Designing an antibody Fv against a tail fiber protein

Target, tail fiber protein: MASILAPGNTAATSTDVVLAAGETATLGVYSAADGQLAGTMRFLVLMATPGADNVVADLTNHNRAVTVAGPGTFRVKRLASDGTAFGVFSEV

Starting binder, with VH and VL each numbered sequentially: VH: EVQLVQSGAEVKKPGSSVKVSCKASGYTFTNSLIHWVRQAPGQGLEWIGEIVPYTGRTNYNQKFKDRATLTVDKSTSTAYMELSSLRSEDTAVYYCAREPLGGGQAFPFDIWGQGTLVTVSS VL: DIQMTQSPSSVSASVGDRVTITCKASQGIGNELAWYQQKPGKSPKLLIYAANKLASGVPSRFSDSGSGTDFTLTISSLQPEDFATYFCQQNFSASITFGGGTKVEIK

The predicted pose of the binder on its target:
């Protein structure tokens, strides 16, 4: 498990997770302090293509992790919020 | 060509509601956020809220939270803003604007609709 | 909410002049600042994002400097088509806010 976005509540995008065909990764949210996402906290799981990022999932209190399958380049965008700081992890 | 095309001007009475549409074309609708911004005559820009078309999740300016409703219809690539309990100070041009999700960098609003004038008069 | 204070509210300048417009945030916003140009009767047009990156098709006479709370839009050599109102915007917080605008008039 590796952090790909440090905890925060400002808009930010994670480092890339590059998967080959047949590879999977679990992408999820974490915090240092509490385990609850604020209602305004929004994380979008994106799959990159040339010139665009494509939303494939979101992360919420009820769905804190998602598994994505390659081939592809994935990243997670945190939209700004006024709640507890959350980061993003990846796990192969 | 990326476009946001809005519905036409409206004249409303105080206490009524208005629903403005914003049809997207030229890009994948679910790969962006849609924001709504208004501008009263001779005034600056005021953010109303945003919607994530992929999820339908919204975030509102607290000033509008009790009166504004943002929705999308993914099948027609159209965003909607409804504002209820209209007052004369709601007279403004209402814009939709796209925030793209690409490039790893936050782009604020790169494409704007042409604007919809809403006039509230008794 | 983060308040965005623009100054001046208007400026008159001649073609070829250097014009500067300032925008001050009520708290630090890092580089999460954009500038828009709006001509009468038209929608705003994005000029600069992430405090220092030009949007596609924007002439290089437009630039921004600053970070944190204090930002400056510069038009290095004013052209006739630059007559417009300019707005700054922060997208650092969940509640987006704009500056009050600066009208640039050609003398």
């Amino acid at each position: 498990m590796a952090s790909i976005l440090a905890p925060g509540n400002t808009a930010a995008t994670s480092t890339d997770v590059v998967l080959a065909a047949g590879e999977t990764a679990t992408l999820g949210v974490y915090s240092a302090a509490d385990g609850q996402l604020a209602g305004t906290m929004r994380f979008l799981v994106l799959m990159a293509t040339p010139g665009a990022d494509n939303v494939v999932a979101d992360l919420t209190n009820h769905n804190r992790a998602v598994t994505v399958a390659g081939p592809g380049t994935f990243r997670v965008k945190r939209l700004a919020s006024d709640g507890t700081a959350f980061g993003v992890f990846s796990e192969v | 060509e990326v476009q946001l095309v809005q519905s036409g001007a409206e004249v409303k009475k105080p206490g009524s509601s208005v629903k403005v549409s914003c049809k997207a074309s030229g890009y994948t609708f679910t790969n962006s956020l849609i924001h709504w911004v208004r501008q009263a005559p001779g005034q600056g820009l005021e953010w109303i809220g945003e919607i994530v078309p992929y999820t339908g999740r919204t975030n509102y300016n607290q000033k509008f939270k009790d009166r504004a409703t943002l929705t999308v219809d993914k099948s027609t690539s159209t965003a909607y803003m409804e504002l209820s309990s209209l007052r004369s100070e709601d007279t403004a041009v209402y814009y939709c604007a796209r925030e793209p999700l690409g490039g790893g960098q936050a782009f604020p609003f790169d494409i704007w609709g042409q604007g919809t004038l809403v006039t509230v008069s008794s | 909410d983060i308040q965005m204070t623009q100054s001046p509210s208007s400026v008159s300048a001649s073609v070829g002049d250097r014009v500067t417009i300032t925008c001050k945030a009520s708290q630090g916003i890092g580089n999460e600042l954009a500038w828009y140009q709006q001509k009468p009767g038209k929608s705003p047009k994005l000029l600069i994002y992430a405090a220092n990156k030009l949007a596609s098709g924007v002439p290089s006479r437009f630039s921004d400097s600053g970070s944190g709370t204090d930002f400056t839009l510069t038009i290095s050599s004013l052209q006739p088509e630059d007559f417009a109102t300019y707005f700054c915007q922060q997208n650092f917080s969940a509640s987006i806010t704009f500056g009050g605008g600066t009208k640039v008039e050609i003398k």

Nothing here is measured: all structures and binding outcomes are computed predictions.

1. Problem: If VH T55→Y were the only difference from the starting design, would predicted binding remain the same? Solution: No, it would decrease sharply. In CDR-H2, T55 rests against target D58, whereas the tyrosine variant has no reliable pose. A large ring may not fit here, though that is an inference. The starting design stays.

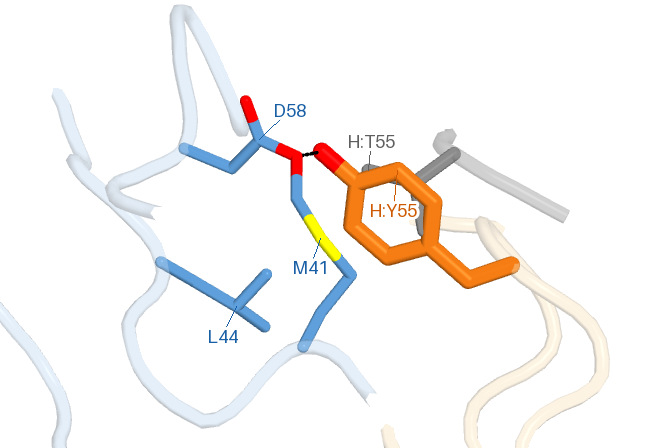
VH T55→Y, with the old side chain gray, the new one orange, and target M41, L44 and D58 blue. Here and below, any dashes link polar atoms that lie close in one sampled model; the description keeps to bonds found in a majority of the models.

2. Problem: How is predicted binding affected by VH N31→W? Solution: Very negatively. N31, in CDR-H1, lies against target N54 and hydrogen bonds to both that residue and the backbone of target V55. With tryptophan, the binder cannot be placed confidently. A bulky ring probably cannot reproduce the small amide's bonds to this strand, and N31 is retained.

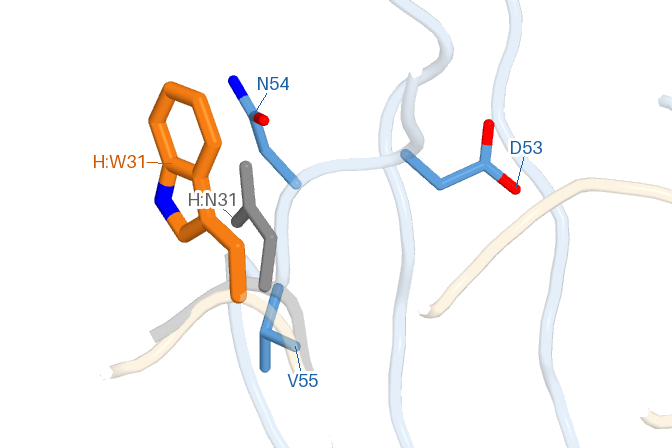
VH N31→W with target D53, N54 and V55.

3. Problem: Should the VH N31→D/VH G102→A/VL S93→G variant bind worse than the starting design? Solution: Yes, it is predicted to bind far worse, and is dropped. Originally, VH N31 hydrogen bonds to the target, while VH G102 and VL S93 only graze target D53 and A80, respectively. The new pose is uncertain. Aspartate lacks the amide's hydrogen bond donor and might repel target D53, but any of the replacements could be responsible.

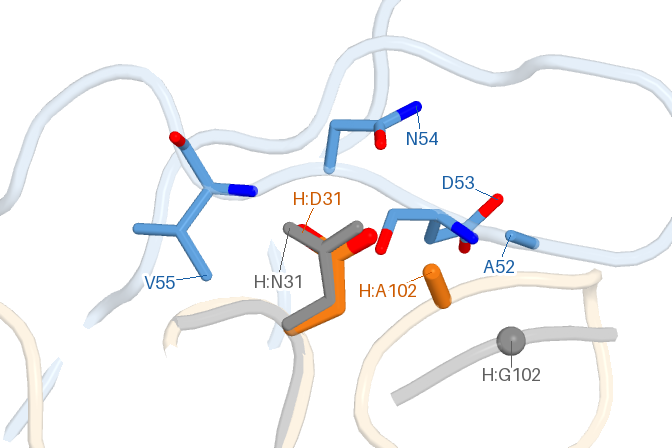
VH N31→D/VH G102→A, laid onto the earlier design's pose, with target A52, D53, N54 and V55.

4. Problem: Suppose VH N31→V/VH Y54→M/VH G102→N were introduced. What would happen to binding? Solution: It is predicted to weaken greatly, so the starting design remains. VH Y54 lies along target V55, V56 and A57 and hydrogen bonds to the V56 backbone. Methionine removes its ring and hydroxyl, valine removes the VH N31 amide, and asparagine may restrict CDR-H3. No dependable pose emerges, and these effects cannot be separated.

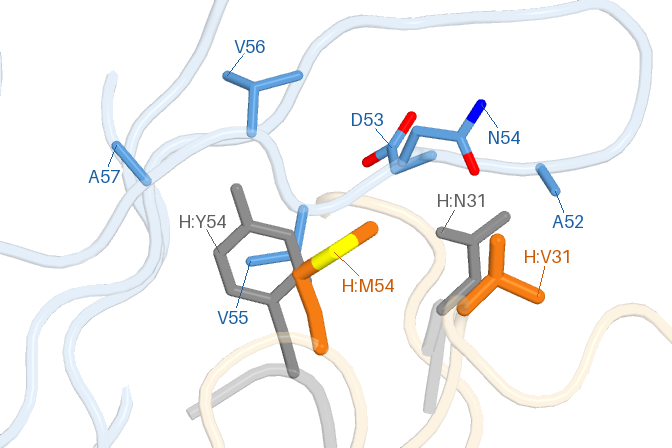
VH N31→V/VH Y54→M with target A52, D53, N54, V55, V56 and A57.

5. Problem: What would you expect if VH P100→A were applied to the binder? Solution: Expect much weaker binding. P100 only brushes target K77, yet the alanine variant has no convincing pose. Contacts do not explain this result. Proline perhaps holds CDR-H3 in a useful shape, and it stays.

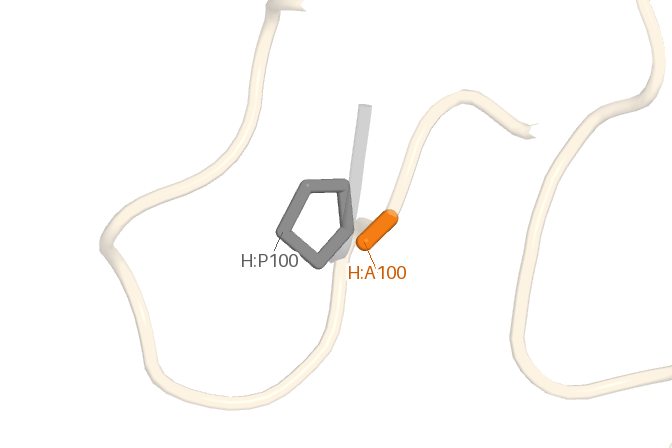
VH P100→A, with no target residue near enough to draw.

6. Problem: Indicate whether VH N31→H/VL S93→L raises, lowers or preserves predicted binding. Solution: It lowers it greatly, and neither replacement is kept. Histidine may miss the bonds VH N31 makes to target N54 and V55, while leucine adds bulk where VL S93 skims target A80. With the pose unresolved, the cause is uncertain.

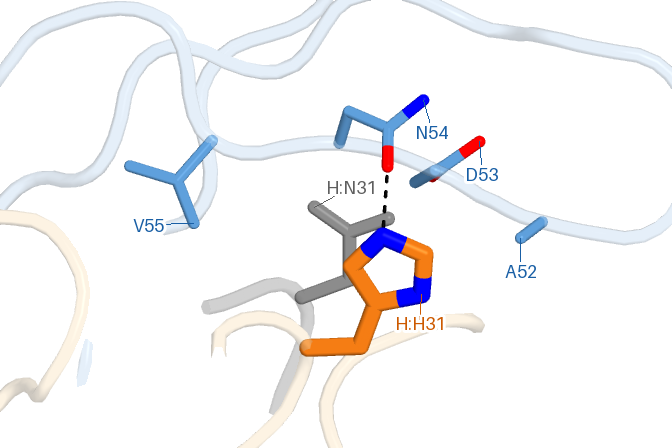
VH N31→H with target A52, D53, N54 and V55.

7. Problem: If VH V52→I/VH G103→K/VL F92→Y were the only differences from the starting design, would predicted binding remain the same? Solution: No, it would increase. VH I52 keeps valine's contact with target L44 and also reaches R42 and L79, plausibly filling space better. VH K103 trades glycine's faint contact with target D53 for packing against target R75, despite their like charges. VL Y92 meets target T10 as phenylalanine does. None earns sole credit, and together they make the best design so far.

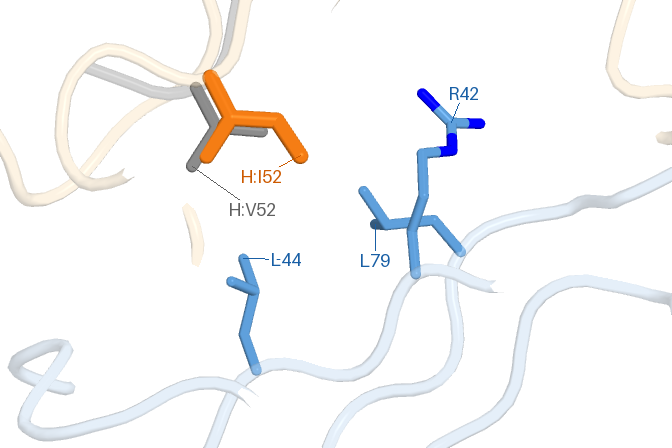
VH V52→I with target R42, L44 and L79.

8. Problem: How is predicted binding affected by VH T55→I/VH R57→T/VH D110→G? Solution: Very negatively, so the best design so far stands. Beforehand, VH T55 touches target D58, VH R57 grazes target G39 and D58, and VH D110 has no lasting target contact. Afterward, no pose is trustworthy. Nonpolar isoleucine may suit the acidic target D58 poorly, or glycine may loosen CDR-H3.

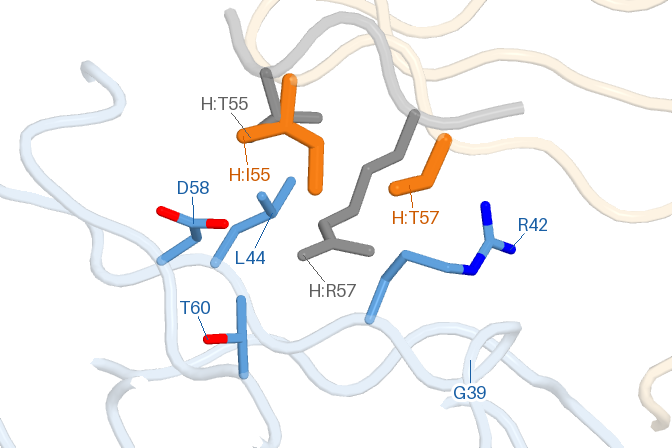
VH T55→I/VH R57→T with target G39, R42, L44, D58 and T60.

9. Problem: Should the VH T55→N variant bind worse than the best design so far? Solution: No, it is predicted to bind better, and is carried forward. Simple packing against target D58 becomes a hydrogen bond, suggesting that a compact amide suits this carboxylate. VH Y54 also gains contact with target D58, and VH E99 forms a salt bridge with target K77, although the VH G104 backbone loses its bond to target T13.

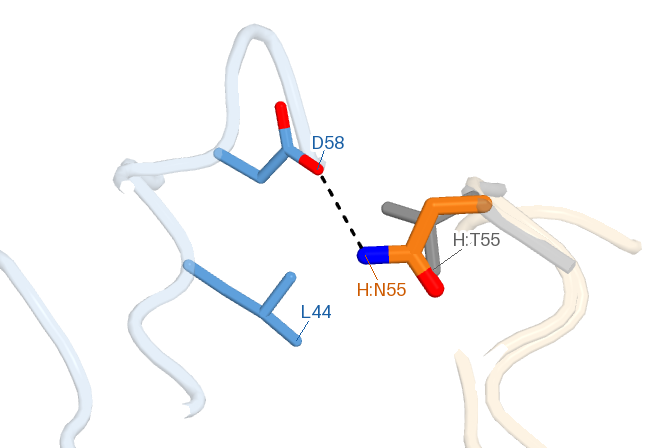
VH T55→N with target L44 and D58.

10. Problem: Suppose VH Y54→L/VH K103→Y were introduced. What would happen to binding? Solution: It is predicted to fall steeply, and variant 9 remains. There, VH Y54 covers target V55 through D58, while VH K103 forms a salt bridge with target D16, lies against R75 and bonds through its backbone to D53. The new variant cannot be positioned reliably. Losing either the ring at VH 54 or the charge at VH 103 could matter.

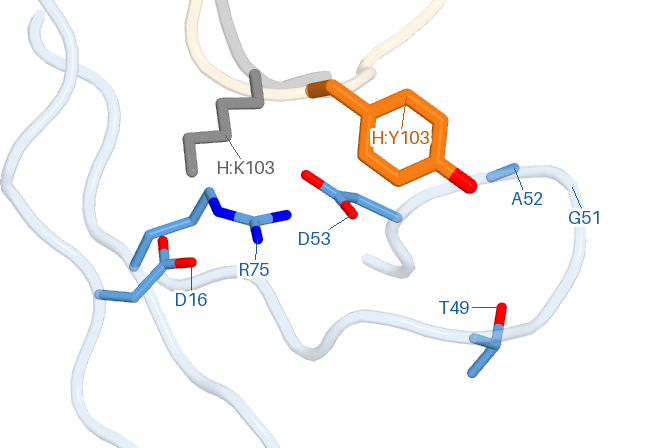
VH K103→Y with target D16, T49, G51, A52, D53 and R75.

11. Problem: What would you expect if VH G104→R were applied to the binder? Solution: Expect roughly unchanged binding. Glycine scarcely meets target T13, whereas the arginine's backbone hydrogen bonds to target T13 and K77. VH Q105 also gains contacts with target A12 and K77. However, VH E99 loses its salt bridge to target K77 and VH K103 its bond to target D53. Gains and losses seem to cancel, and the variant is not adopted.

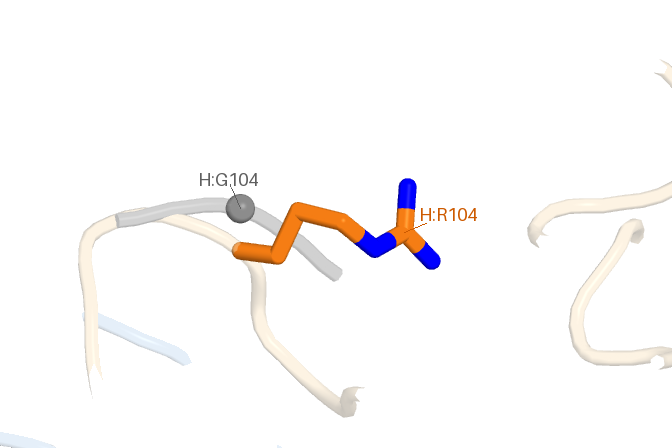
VH G104→R, with no target residue near enough to draw.

12. Problem: Indicate whether VH R57→D/VH G104→R/VH Q105→D raises, lowers or preserves predicted binding. Solution: It raises it, and all three are kept. Replacing a marginal glycine contact, VH R104 forms a salt bridge with target D16 and hydrogen bonds to T13 and the S14 backbone, despite nearby target R75. VH D57 grazes target T60 instead of M41, and VH D105 just reaches target K77. The VH L101 and K103 backbones gain bonds to target K77, and VH Y54 to the target A57 backbone, while the VH E99 salt bridge and some packing on target R42 and L46 disappear. Since arginine alone changes little, the aspartates probably contribute, perhaps by balancing charge.

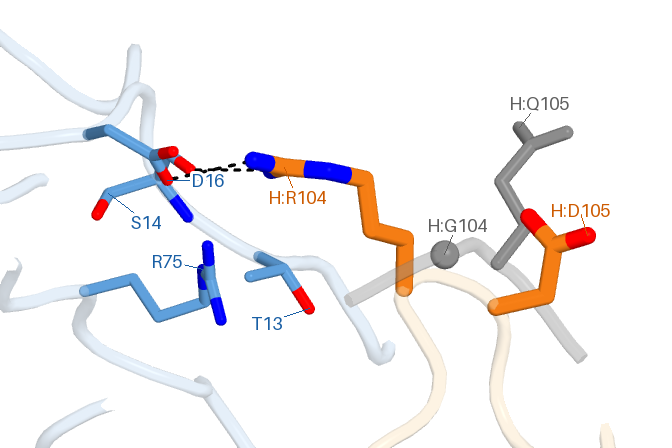
VH G104→R/VH Q105→D with target T13, S14, D16 and R75.

13. Problem: If VH L33→F were the only difference from the best design so far, would predicted binding remain the same? Solution: No, it would decrease sharply. Leucine in CDR-H1 touches target L79, and phenylalanine additionally reaches L44 and K77. But VH Y54 loses its packing against target V56, and the VH L101 and K103 backbones lose their bonds to target K77. The larger ring seems to displace its neighbors, so leucine stays.

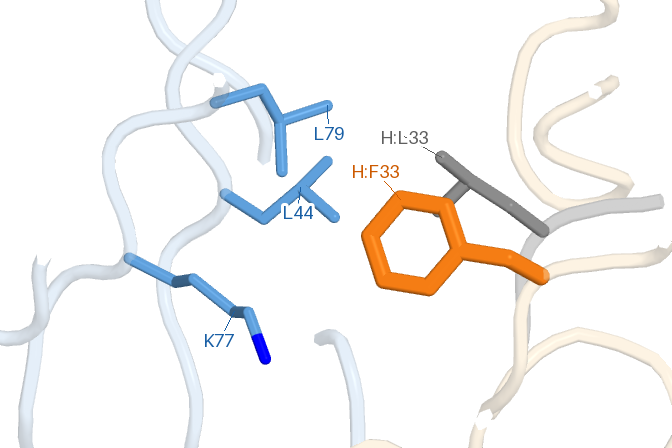
VH L33→F with target L44, K77 and L79.

14. Problem: How is predicted binding affected by VL E32→Y/VL N91→L? Solution: Positively, and both join the best design so far. Neither original residue contacts the target consistently. Y32, in CDR-L1, now lies against target T10 and A11 and hydrogen bonds to the A11 backbone, while L91, in CDR-L3, skims target A80. Covering the target loop with a ring is a plausible benefit, though its share is not isolated.

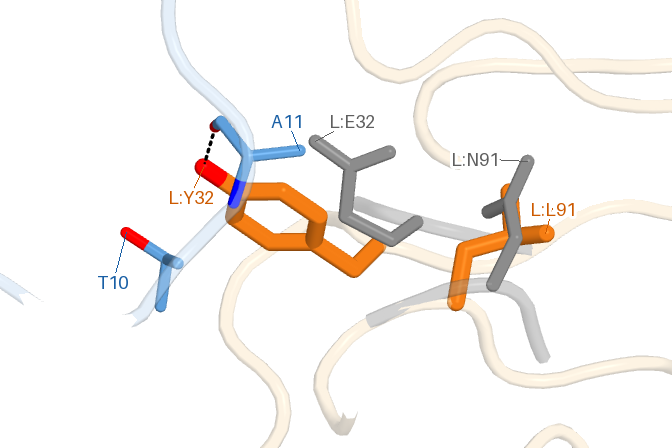
VL E32→Y/VL N91→L with target T10 and A11.

15. Problem: Should the VH N59→L/VH G102→E/VL Y32→F variant bind worse than the best design so far? Solution: No, predicted binding is about the same, and the variant is not adopted. VH 59 loosens its contact with target R42, VH 102 loses its faint touch on target D53, and VL F32 keeps target T10 but releases A11. These lost contacts appear to matter little, unless the replacements offset one another.

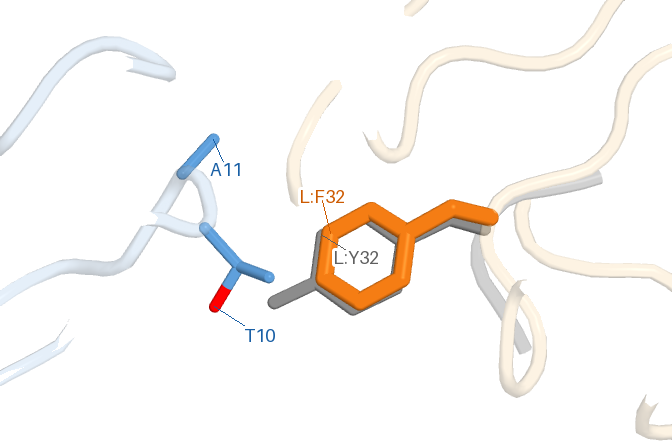
VL Y32→F with target T10 and A11.

16. Problem: Suppose VH Y54→I were introduced. What would happen to binding? Solution: It is predicted to weaken. Tyrosine spans target V55 through D58 and hydrogen bonds to the V56 and A57 backbones. Isoleucine reaches only target V55, and VH N59 also loses its packing against target R42. This strand apparently favors a broad ring with a hydroxyl, so tyrosine stays.

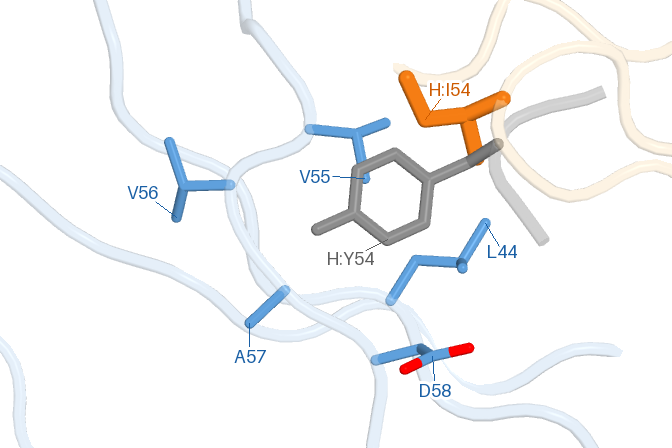
VH Y54→I with target L44, V55, V56, A57 and D58.

17. Problem: What would you expect if VH I52→L/VH Y54→N were applied to the binder? Solution: Expect much weaker binding. VH L52 keeps target L44 but loses L79, and VH N54 merely brushes target V55 in place of tyrosine's broad contact. VH R104 gains packing against target R75, while VH N59 loses it against target R42. Reduced coverage by CDR-H2 probably explains the drop, and neither replacement is kept.

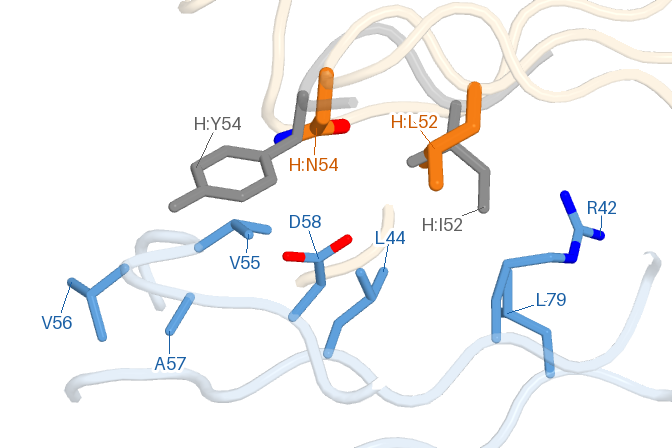
VH I52→L/VH Y54→N with target R42, L44, V55 through D58, and L79.

18. Problem: Indicate whether VL Y32→F raises, lowers or preserves predicted binding. Solution: It roughly preserves it. The ring still meets target T10, although its contacts with target A11 vanish, as does VH N59 packing against target R42. The hydroxyl therefore seems dispensable. With no clear gain, tyrosine remains.

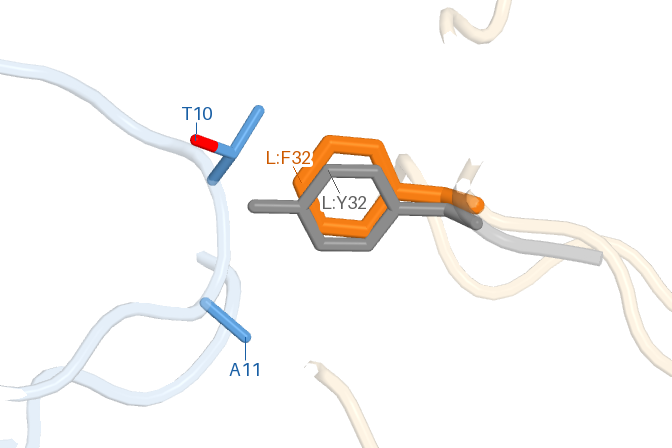
VL Y32→F with target T10 and A11.

The best design overall is variant 14, predicted to bind far better than the start: VH: EVQLVQSGAEVKKPGSSVKVSCKASGYTFTNSLIHWVRQAPGQGLEWIGEIIPYNGDTNYNQKFKDRATLTVDKSTSTAYMELSSLRSEDTAVYYCAREPLGKRDAFPFDIWGQGTLVTVSS VL: DIQMTQSPSSVSASVGDRVTITCKASQGIGNYLAWYQQKPGKSPKLLIYAANKLASGVPSRFSDSGSGTDFTLTISSLQPEDFATYFCQQLYSASITFGGGTKVEIK

It carries VH V52→I/T55→N/R57→D/G103→K/G104→R/Q105→D and VL E32→Y/N91→L/F92→Y, and its interface is modelled with confidence.

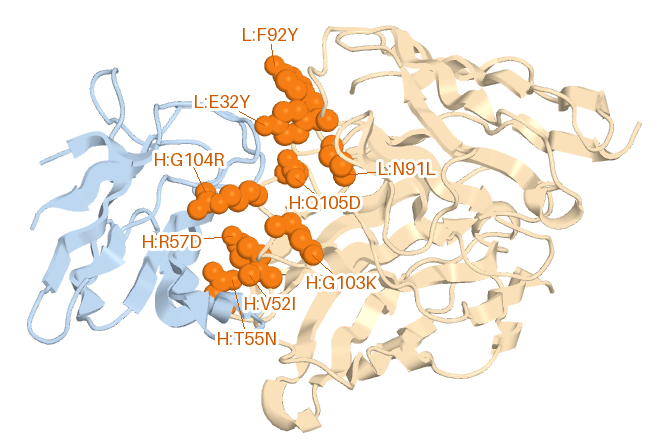
The final complex, with the target pale blue, the binder pale orange, and side chains that differ from the start as orange spheres.

The predictions favor a binder that hydrogen bonds along the target strand from D53 to D58, using asparagine at VH 31, tyrosine at VH 54 and asparagine at VH 55. Target L44 and L79 suit aliphatic side chains, supplied by VH L33, I52 and L101, while VH E50 pairs with target R42.

In CDR-H3, the predictions favor keeping VH P100, with the K103 backbone bonding to target K77 and R104 pairing with target D16; that arginine brings a gain only alongside VH D57 and D105. Aromatic rings at VL 32 and 92 cover target T10, with tyrosine or phenylalanine serving at 32, and small VL A94 meets target A80 and S81.

The changes to avoid are large rings at VH 31, 33 or 55 and the loss of VH N31, Y54 or P100. Extra contacts at one position can leave predicted binding unchanged or weaker when neighboring residues lose theirs.